Tuning a Minibinder Against a Flagellar FlbD Family Protein

The target was a flagellar FlbD family protein from Acidobacteriota, possibly a single domain of it.

Target sequence: MIQLTRLNGNPIALNSDLIKFVENAPDTVITLINGEKVIVRETSAEVIHRIVEFRRAVLAGLPSWSGSDLNSAALNPQGAHPARSPEAFRRG

The site combined a strand, running from Lys20 to Asn24, with a neighboring helix that presented Ala45, Ile48, Ile51, Val52 and Arg55. A 70-residue minibinder faced it with its second and third helices.

Starting binder sequence: PSAKEKLKAFLRENSDLIERMAKRNPELYSFFSTIARIGLSSGDDETISLAYDVLKEIAEEFLAEEAASS

All structures and binding outcomes below were estimated by computation, and none was measured. Each variant was built on the current lead, initially the starting binder, and its mutations were carried forward only if it improved on that lead.

With L50A/E61R, the binder's predicted hold on the target loosened sharply, and no reliable pose emerged. Binder Leu50 had rested against the target's Ala45, Ile48 and His49, while Glu61 had formed a salt bridge with target Arg55. Alanine probably left a gap and arginine set like charges together, so either could have been responsible.

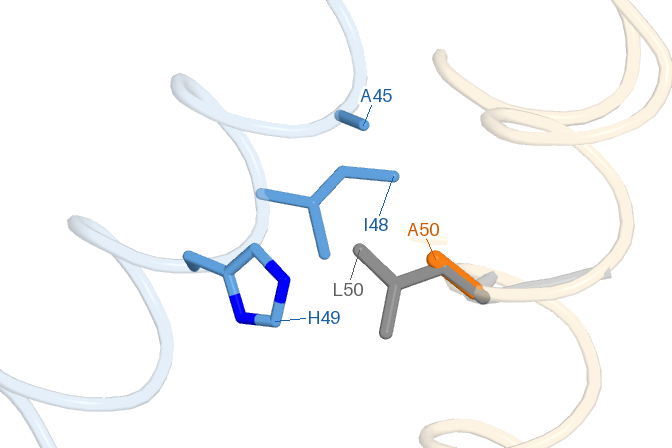
L50A beside target Ala45, Ile48 and His49 on the earlier pose, with the old side chain gray, the new one orange and target residues blue. Here and below, any dashes link polar atoms that lie close in one sampled model; the text follows the consensus of the predictions, so the two can differ.

Swapping in I38V/L50E/V54I gave a much weaker predicted binder. The shorter Val38 kept the target's Val22 and Ile48 but no longer reached Ile19. Glu50 traded leucine's packing for one hydrogen bond to target His49, and Ile54 still met target Val52. The lost nonpolar contact at positions 38 and 50 was the likeliest cost.

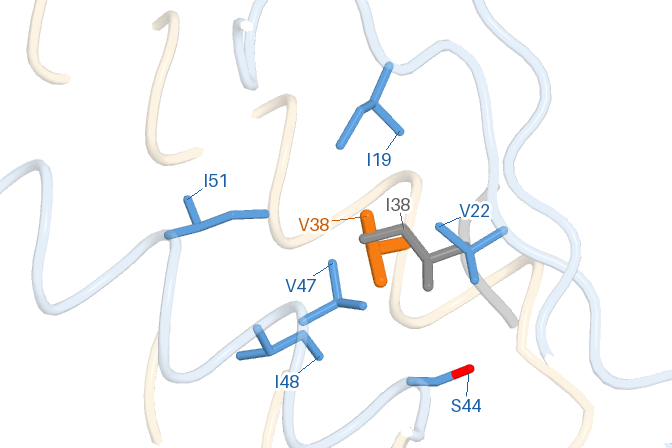
I38V among target Ile19, Val22, Ile48 and Ile51.

The binder bearing F31Y/V54T/E61Y was predicted to engage the target less tightly than the lead. Tyr31 retained the target's Ile51 and Arg55 but lost Val52, which the more polar Thr54 only grazed. Tyr61 gave up the salt bridge to lie against target Leu59 and Leu62. These contacts, and a new one between binder Ile35 and target Ile48, apparently did not make up the loss.

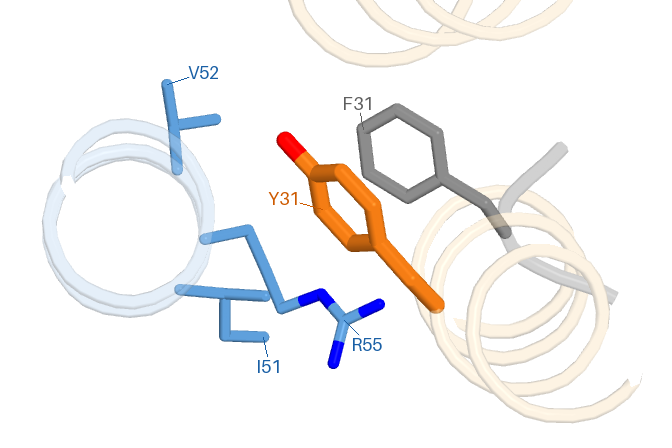
F31Y beside target Ile51, Val52 and Arg55.

Against the lead, L28M/R37L/A51M lost heavily on predicted affinity, and its placement was uncertain. Binder Arg37 had lain along target Lys20 and hydrogen-bonded to the backbone of Ile19 and Lys20, bonds that a leucine side chain cannot make. Binder Leu28 and Ala51 had only brushed the target's Arg55 and Ile48, respectively, though methionine may have crowded the space at position 51.

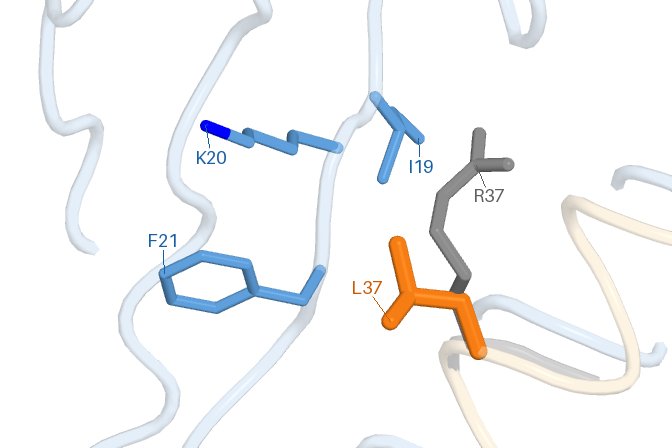
R37L near target Ile19, Lys20 and Phe21, placed on the earlier pose.

For S42D/G43I/A51P, the computed binding outlook was strongly negative, with no dependable model of the complex. The backbone of binder Ser42 had hydrogen-bonded to target Asn24, and Gly43 lay in the following loop without a steady contact. Isoleucine could have strained that loop, while proline, lacking a backbone NH, could have disrupted the third helix.

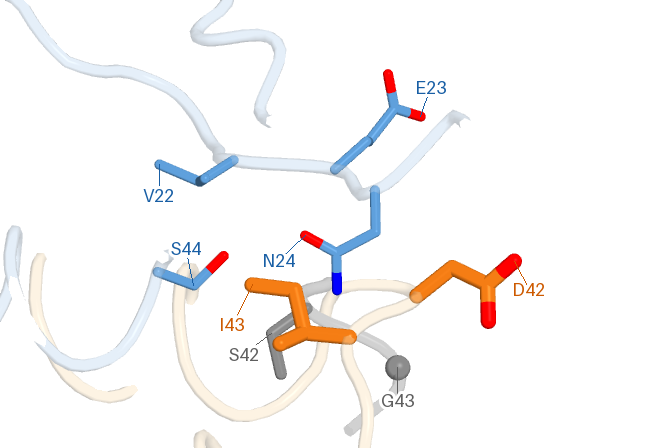
S42D/G43I near target Val22, Glu23, Asn24 and Ser44, placed on the earlier pose.

F31L/R37K/E61V appeared highly unfavorable to predicted binding. Leu31 left the target's Ile51 and Val52 and lay against Arg55 and Leu59. Lys37 kept the positive charge but lost the backbone hydrogen bonds, suggesting that arginine's reach and forked tip mattered. Val61 exchanged the salt bridge for contact with target Leu62. Added packing by binder Leu28 and Ile35 did not rescue the variant.

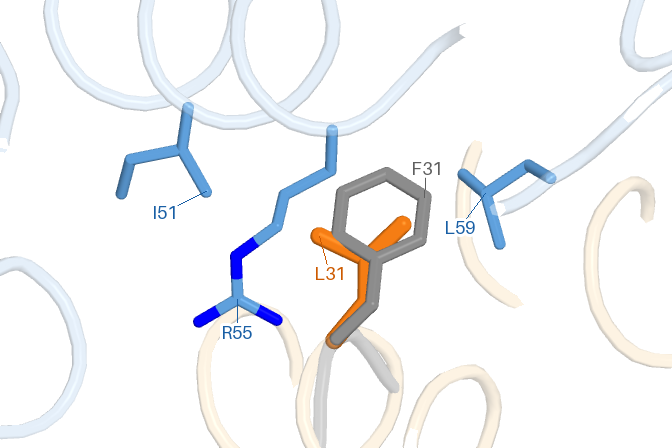
F31L beside target Ile51, Arg55 and Leu59, with the old binder laid onto the new pose.

With Y29F/L55N, the predicted hold tightened. Neither position, in the second and third helices respectively, touched the target steadily before or after. Elsewhere, binder Ile35 gained contact with target Ile48, and Ser42 gained a backbone-to-backbone hydrogen bond with target Val22. The mutations may have subtly reseated the helices, though their shares could not be separated. This variant became the current lead.

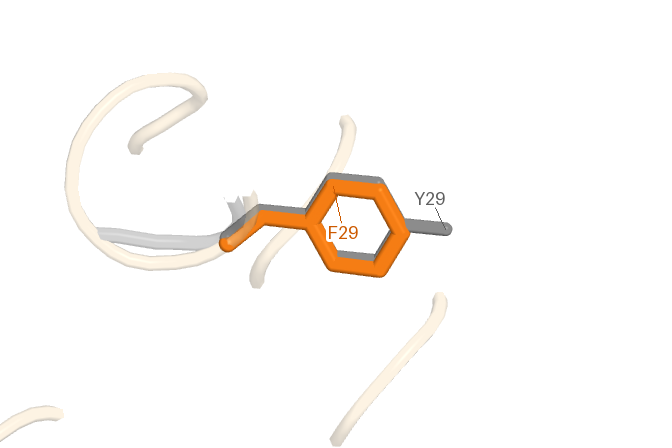
Y29F, with the old binder laid onto the new pose and no target residue close enough to draw.

Introducing A51S/E57Y/A68N left a far weaker binder in the prediction, without a trustworthy pose. Tyrosine removed the charge that had paired binder Glu57 with target Arg56, and serine put a polar group at the edge of target Ile48. Position 68 had made no steady contact. Position 51 had now been changed in three unsuccessful variants, though never alone.

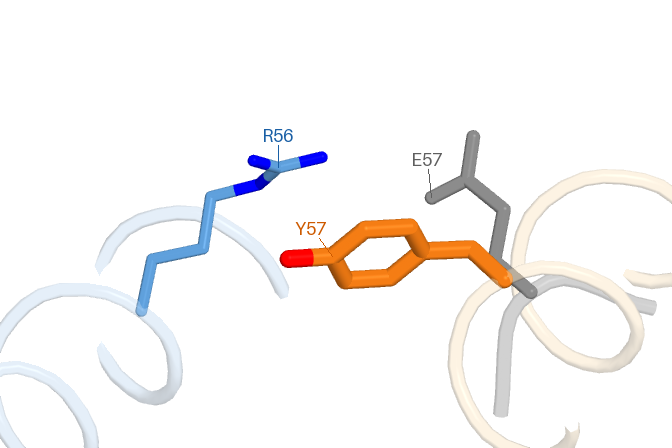
E57Y beside target Arg56.

The binder carrying G43D/S69A was expected to engage less tightly than the lead. Neither position contacted the target steadily, but binder Ser42 lost its backbone hydrogen bonds to the target's Val22 and Asn24. Glycine adopts backbone angles that other residues resist, so replacing it plausibly reshaped the loop next to Ser42.

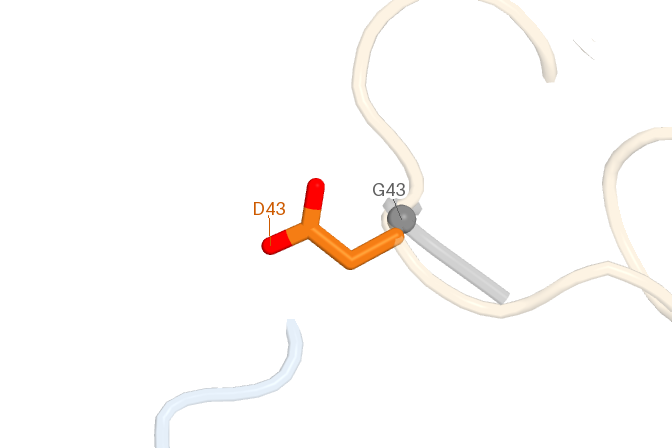
G43D, with no target residue close enough to draw.

Compared with the lead, I35L/E65D lost on modelled affinity. Ile35, in the binder's second helix, had spanned the target's Ile48 and Ile51, whereas leucine reached only Ile48. Since position 65 made no steady contact in either form, the different branching of leucine was the more likely cause.

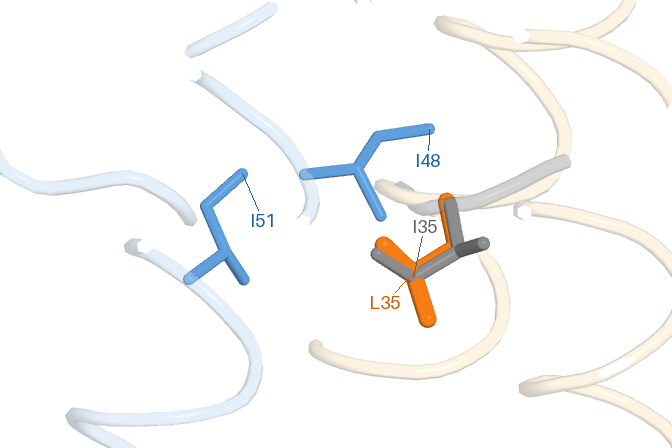
I35L beside target Ile48 and Ile51.

The predicted outlook for S30L/L50M/E57A was negative. Met50 preserved leucine's contacts with the target's Ala45, Ile48 and His49. Leu30 replaced a hydrogen bond to target Asp17 with simple packing, and Ala57 lost the salt bridge to target Arg56. A nonpolar group against a carboxylate, or the missing charge pair, could have accounted for the decline.

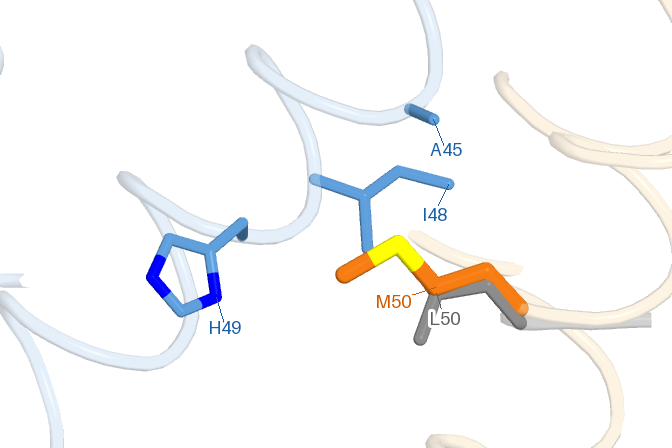
L50M against target Ala45, Ile48 and His49.

Placed in the lead, S42L/T47I seemed very unfavorable to computed binding, and the binder found no convincing position. Thr47, early in its third helix, had nestled against the target's Ser44 and Ala45 and hydrogen-bonded to the Ala45 backbone. Isoleucine removed the hydroxyl and added bulk, while Leu42 may have crowded the approach to the target's strand.

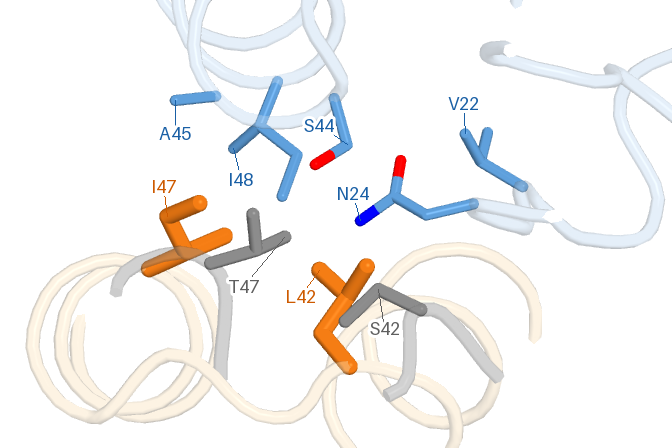
S42L/T47I near target Val22, Asn24, Ser44, Ala45 and Ile48.

With S30A/L50F, the predicted hold was essentially unchanged, and the lead was retained. The pose shifted, with Phe50 covering the target's Ile48, His49 and Val52. Binder Thr47 gained a hydrogen bond to target Ser44 and packing on Ile48, but stopped packing on Ala45. Binder Ile35 lost target Ile51, and both the bond to target Asp17 and the Glu61 salt bridge disappeared. Gains apparently balanced losses, so neither of those polar links seemed indispensable.

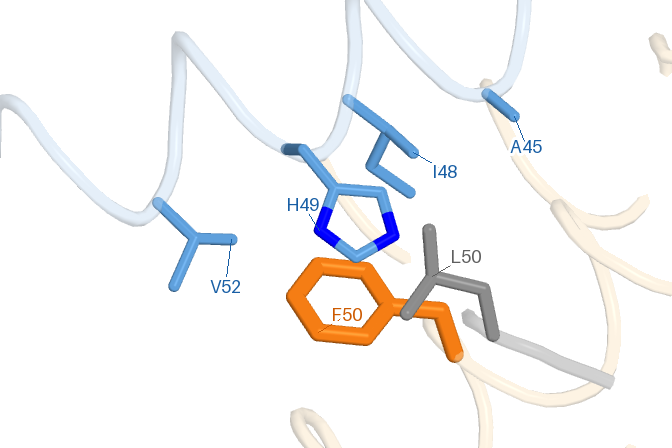
L50F against target Ala45, Ile48, His49 and Val52.

Substituting L28I/T47D produced a much weaker predicted binder whose pose could not be established. Binder Leu28 had scarcely met target Arg55, which made Thr47 the stronger suspect. Aspartate would have put a charge where threonine's methyl and hydroxyl groups fitted against the target's Ser44 and Ala45.

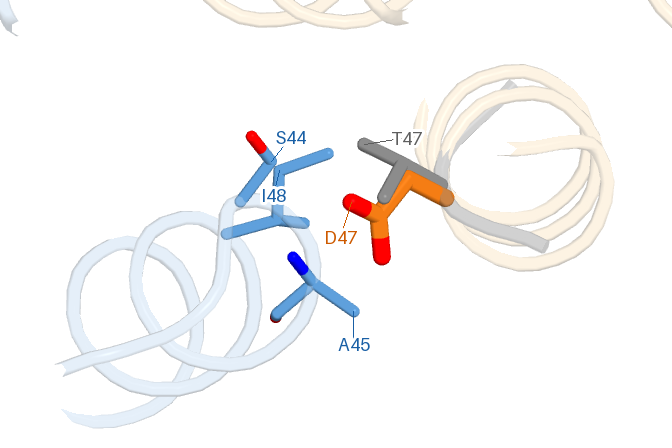
T47D near target Ser44, Ala45 and Ile48, placed on the earlier pose.

The binder bearing S30M/R37A/I38F was modelled as engaging far less tightly than the lead, with no credible pose. Met30 and Ala37 removed the side chains that had bonded to target Asp17 and to the backbone of Ile19 and Lys20. Phenylalanine may also have overfilled the space that binder Ile38 occupied among the target's Ile19, Val22 and Ile48.

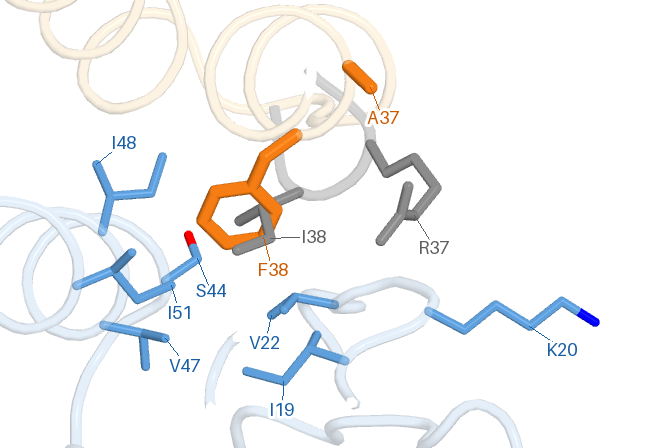
R37A/I38F among target Ile19, Lys20, Val22, Ile48 and Ile51.

Against the lead, K23R/K56R/I58T won on predicted affinity. Position 23 lay in the binder's first helix and positions 56 and 58 in its third, and none contacted the target steadily before or after. The contacts therefore did not explain the gain, although an effect on the binder's own fold was possible. All three mutations were carried forward in the new lead.

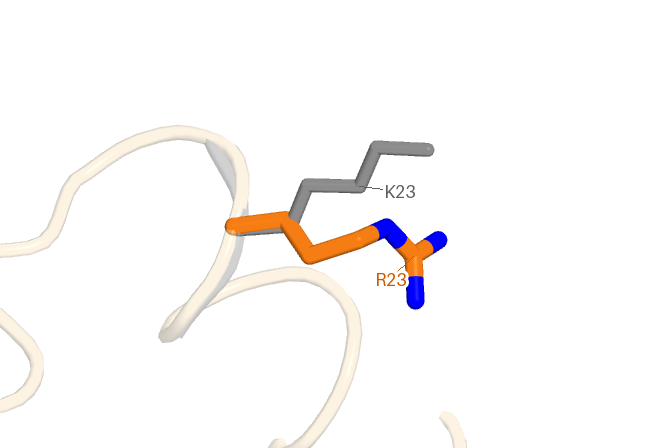
K23R, with the old binder laid onto the new pose and no target residue close enough to draw.

For R37W/S41K/E65L, the modelled outlook was strongly negative. Trp37 abandoned the target's Ile19 and Lys20 for Ala83 and Phe89 near its C-terminus. Lys41 still touched target Phe21 but lost serine's hydrogen bond to the Val22 backbone, and Leu65 made no steady contact. Binder Ile38 also lost target Ile19, and Ser42 its bond to Val22. The larger side chains seemed to have loosened the grip along the strand.

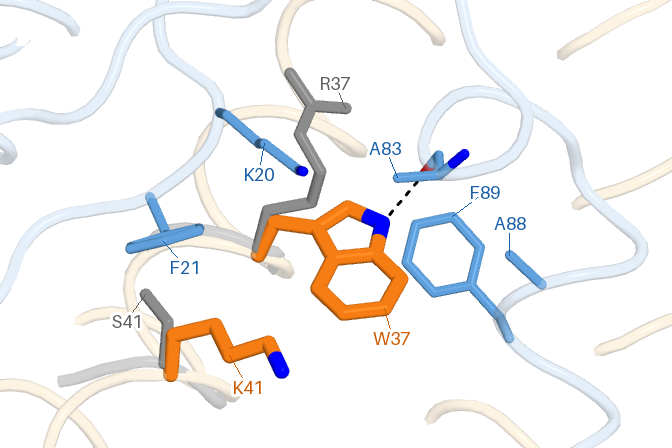
R37W/S41K with target Lys20, Phe21, Ala83 and Phe89, the old binder laid onto the new pose.

S42V/D53S appeared severely unfavorable to predicted binding and yielded no reliable complex. Binder Ser42 had bonded to the target's Val22 and Asn24 through its backbone, which valine also possesses, and Asp53 in the third helix had no steady target contact. The earlier contacts alone could not assign the loss to either mutation.

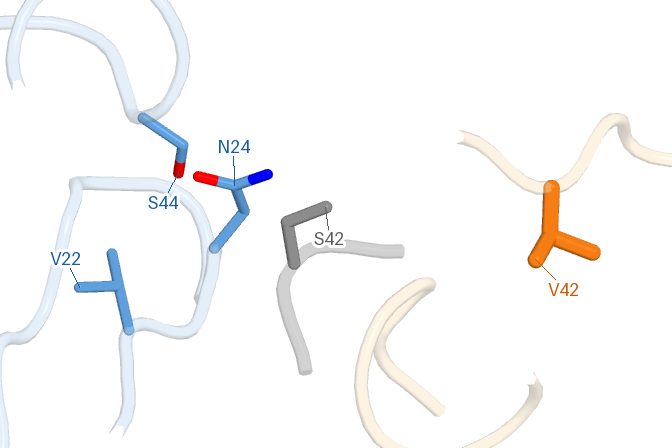
S42V near target Val22, Asn24 and Ser44, placed on the earlier pose.

With A22R/S42V/E65L, the computed hold stayed about the same, and the lead was kept. Val42 packed against target Val22 in place of the backbone bonds, while binder Asp44 picked up a hydrogen bond to target Asn24 and Thr47 lost its bond to target Ala45. Binder positions 22 and 65 had no steady target contact. Valine could thus be accommodated, which cast suspicion on D53S in the preceding variant, unless the companion mutations compensated here.

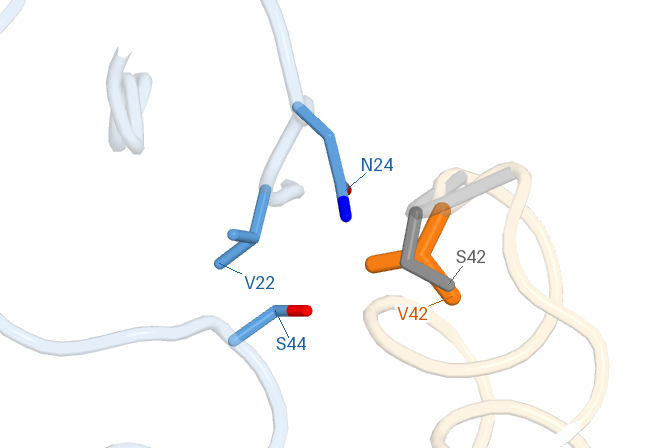
S42V beside target Val22, Asn24 and Ser44.

The best design overall was the starting binder plus K23R/Y29F/L55N/K56R/I58T. It was predicted to bind better than the start, with a confidently modelled interface, although none of its five mutations made steady contact with the target.

Final binder sequence: PSAKEKLKAFLRENSDLIERMARRNPELFSFFSTIARIGLSSGDDETISLAYDVNRETAEEFLAEEAASS

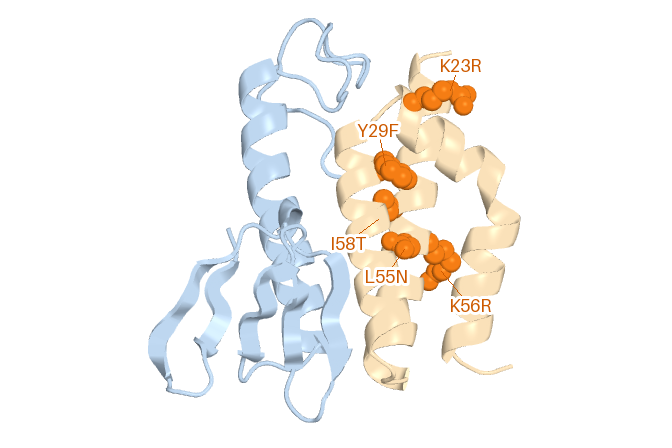
The final complex, with the target pale blue, the binder pale orange and side chains that differ from the start as orange spheres.

Because every variant combined mutations, the preferences at individual positions remained inferences. The predictions favored a closely fitted nonpolar core, with binder Phe31, Ile35, Ile38 and Val54 covering the target's Ile19, Val22, Ile48, Ile51 and Val52. Binder position 50 suited a large hydrophobic side chain, leucine or perhaps phenylalanine, against target Ile48 and His49.

Around that core, they favored hydrogen bonds to the target's backbone: binder Arg37 to Ile19 and Lys20, the small Ser41 to Val22, and Thr47 to Ala45. Binder Ser42 added bonds to Val22 and Asn24, apparently helped by Gly43, although valine could substitute in one setting. Binder Glu61 complemented target Arg55 but seemed less essential.

The predictions argued against shrinking, reshaping or adding polarity to the core, against a small or charged residue at binder position 50, and against replacing Arg37, Gly43, Thr47 or Ala51. They favored preserving the contact face and seeking gains at positions away from it.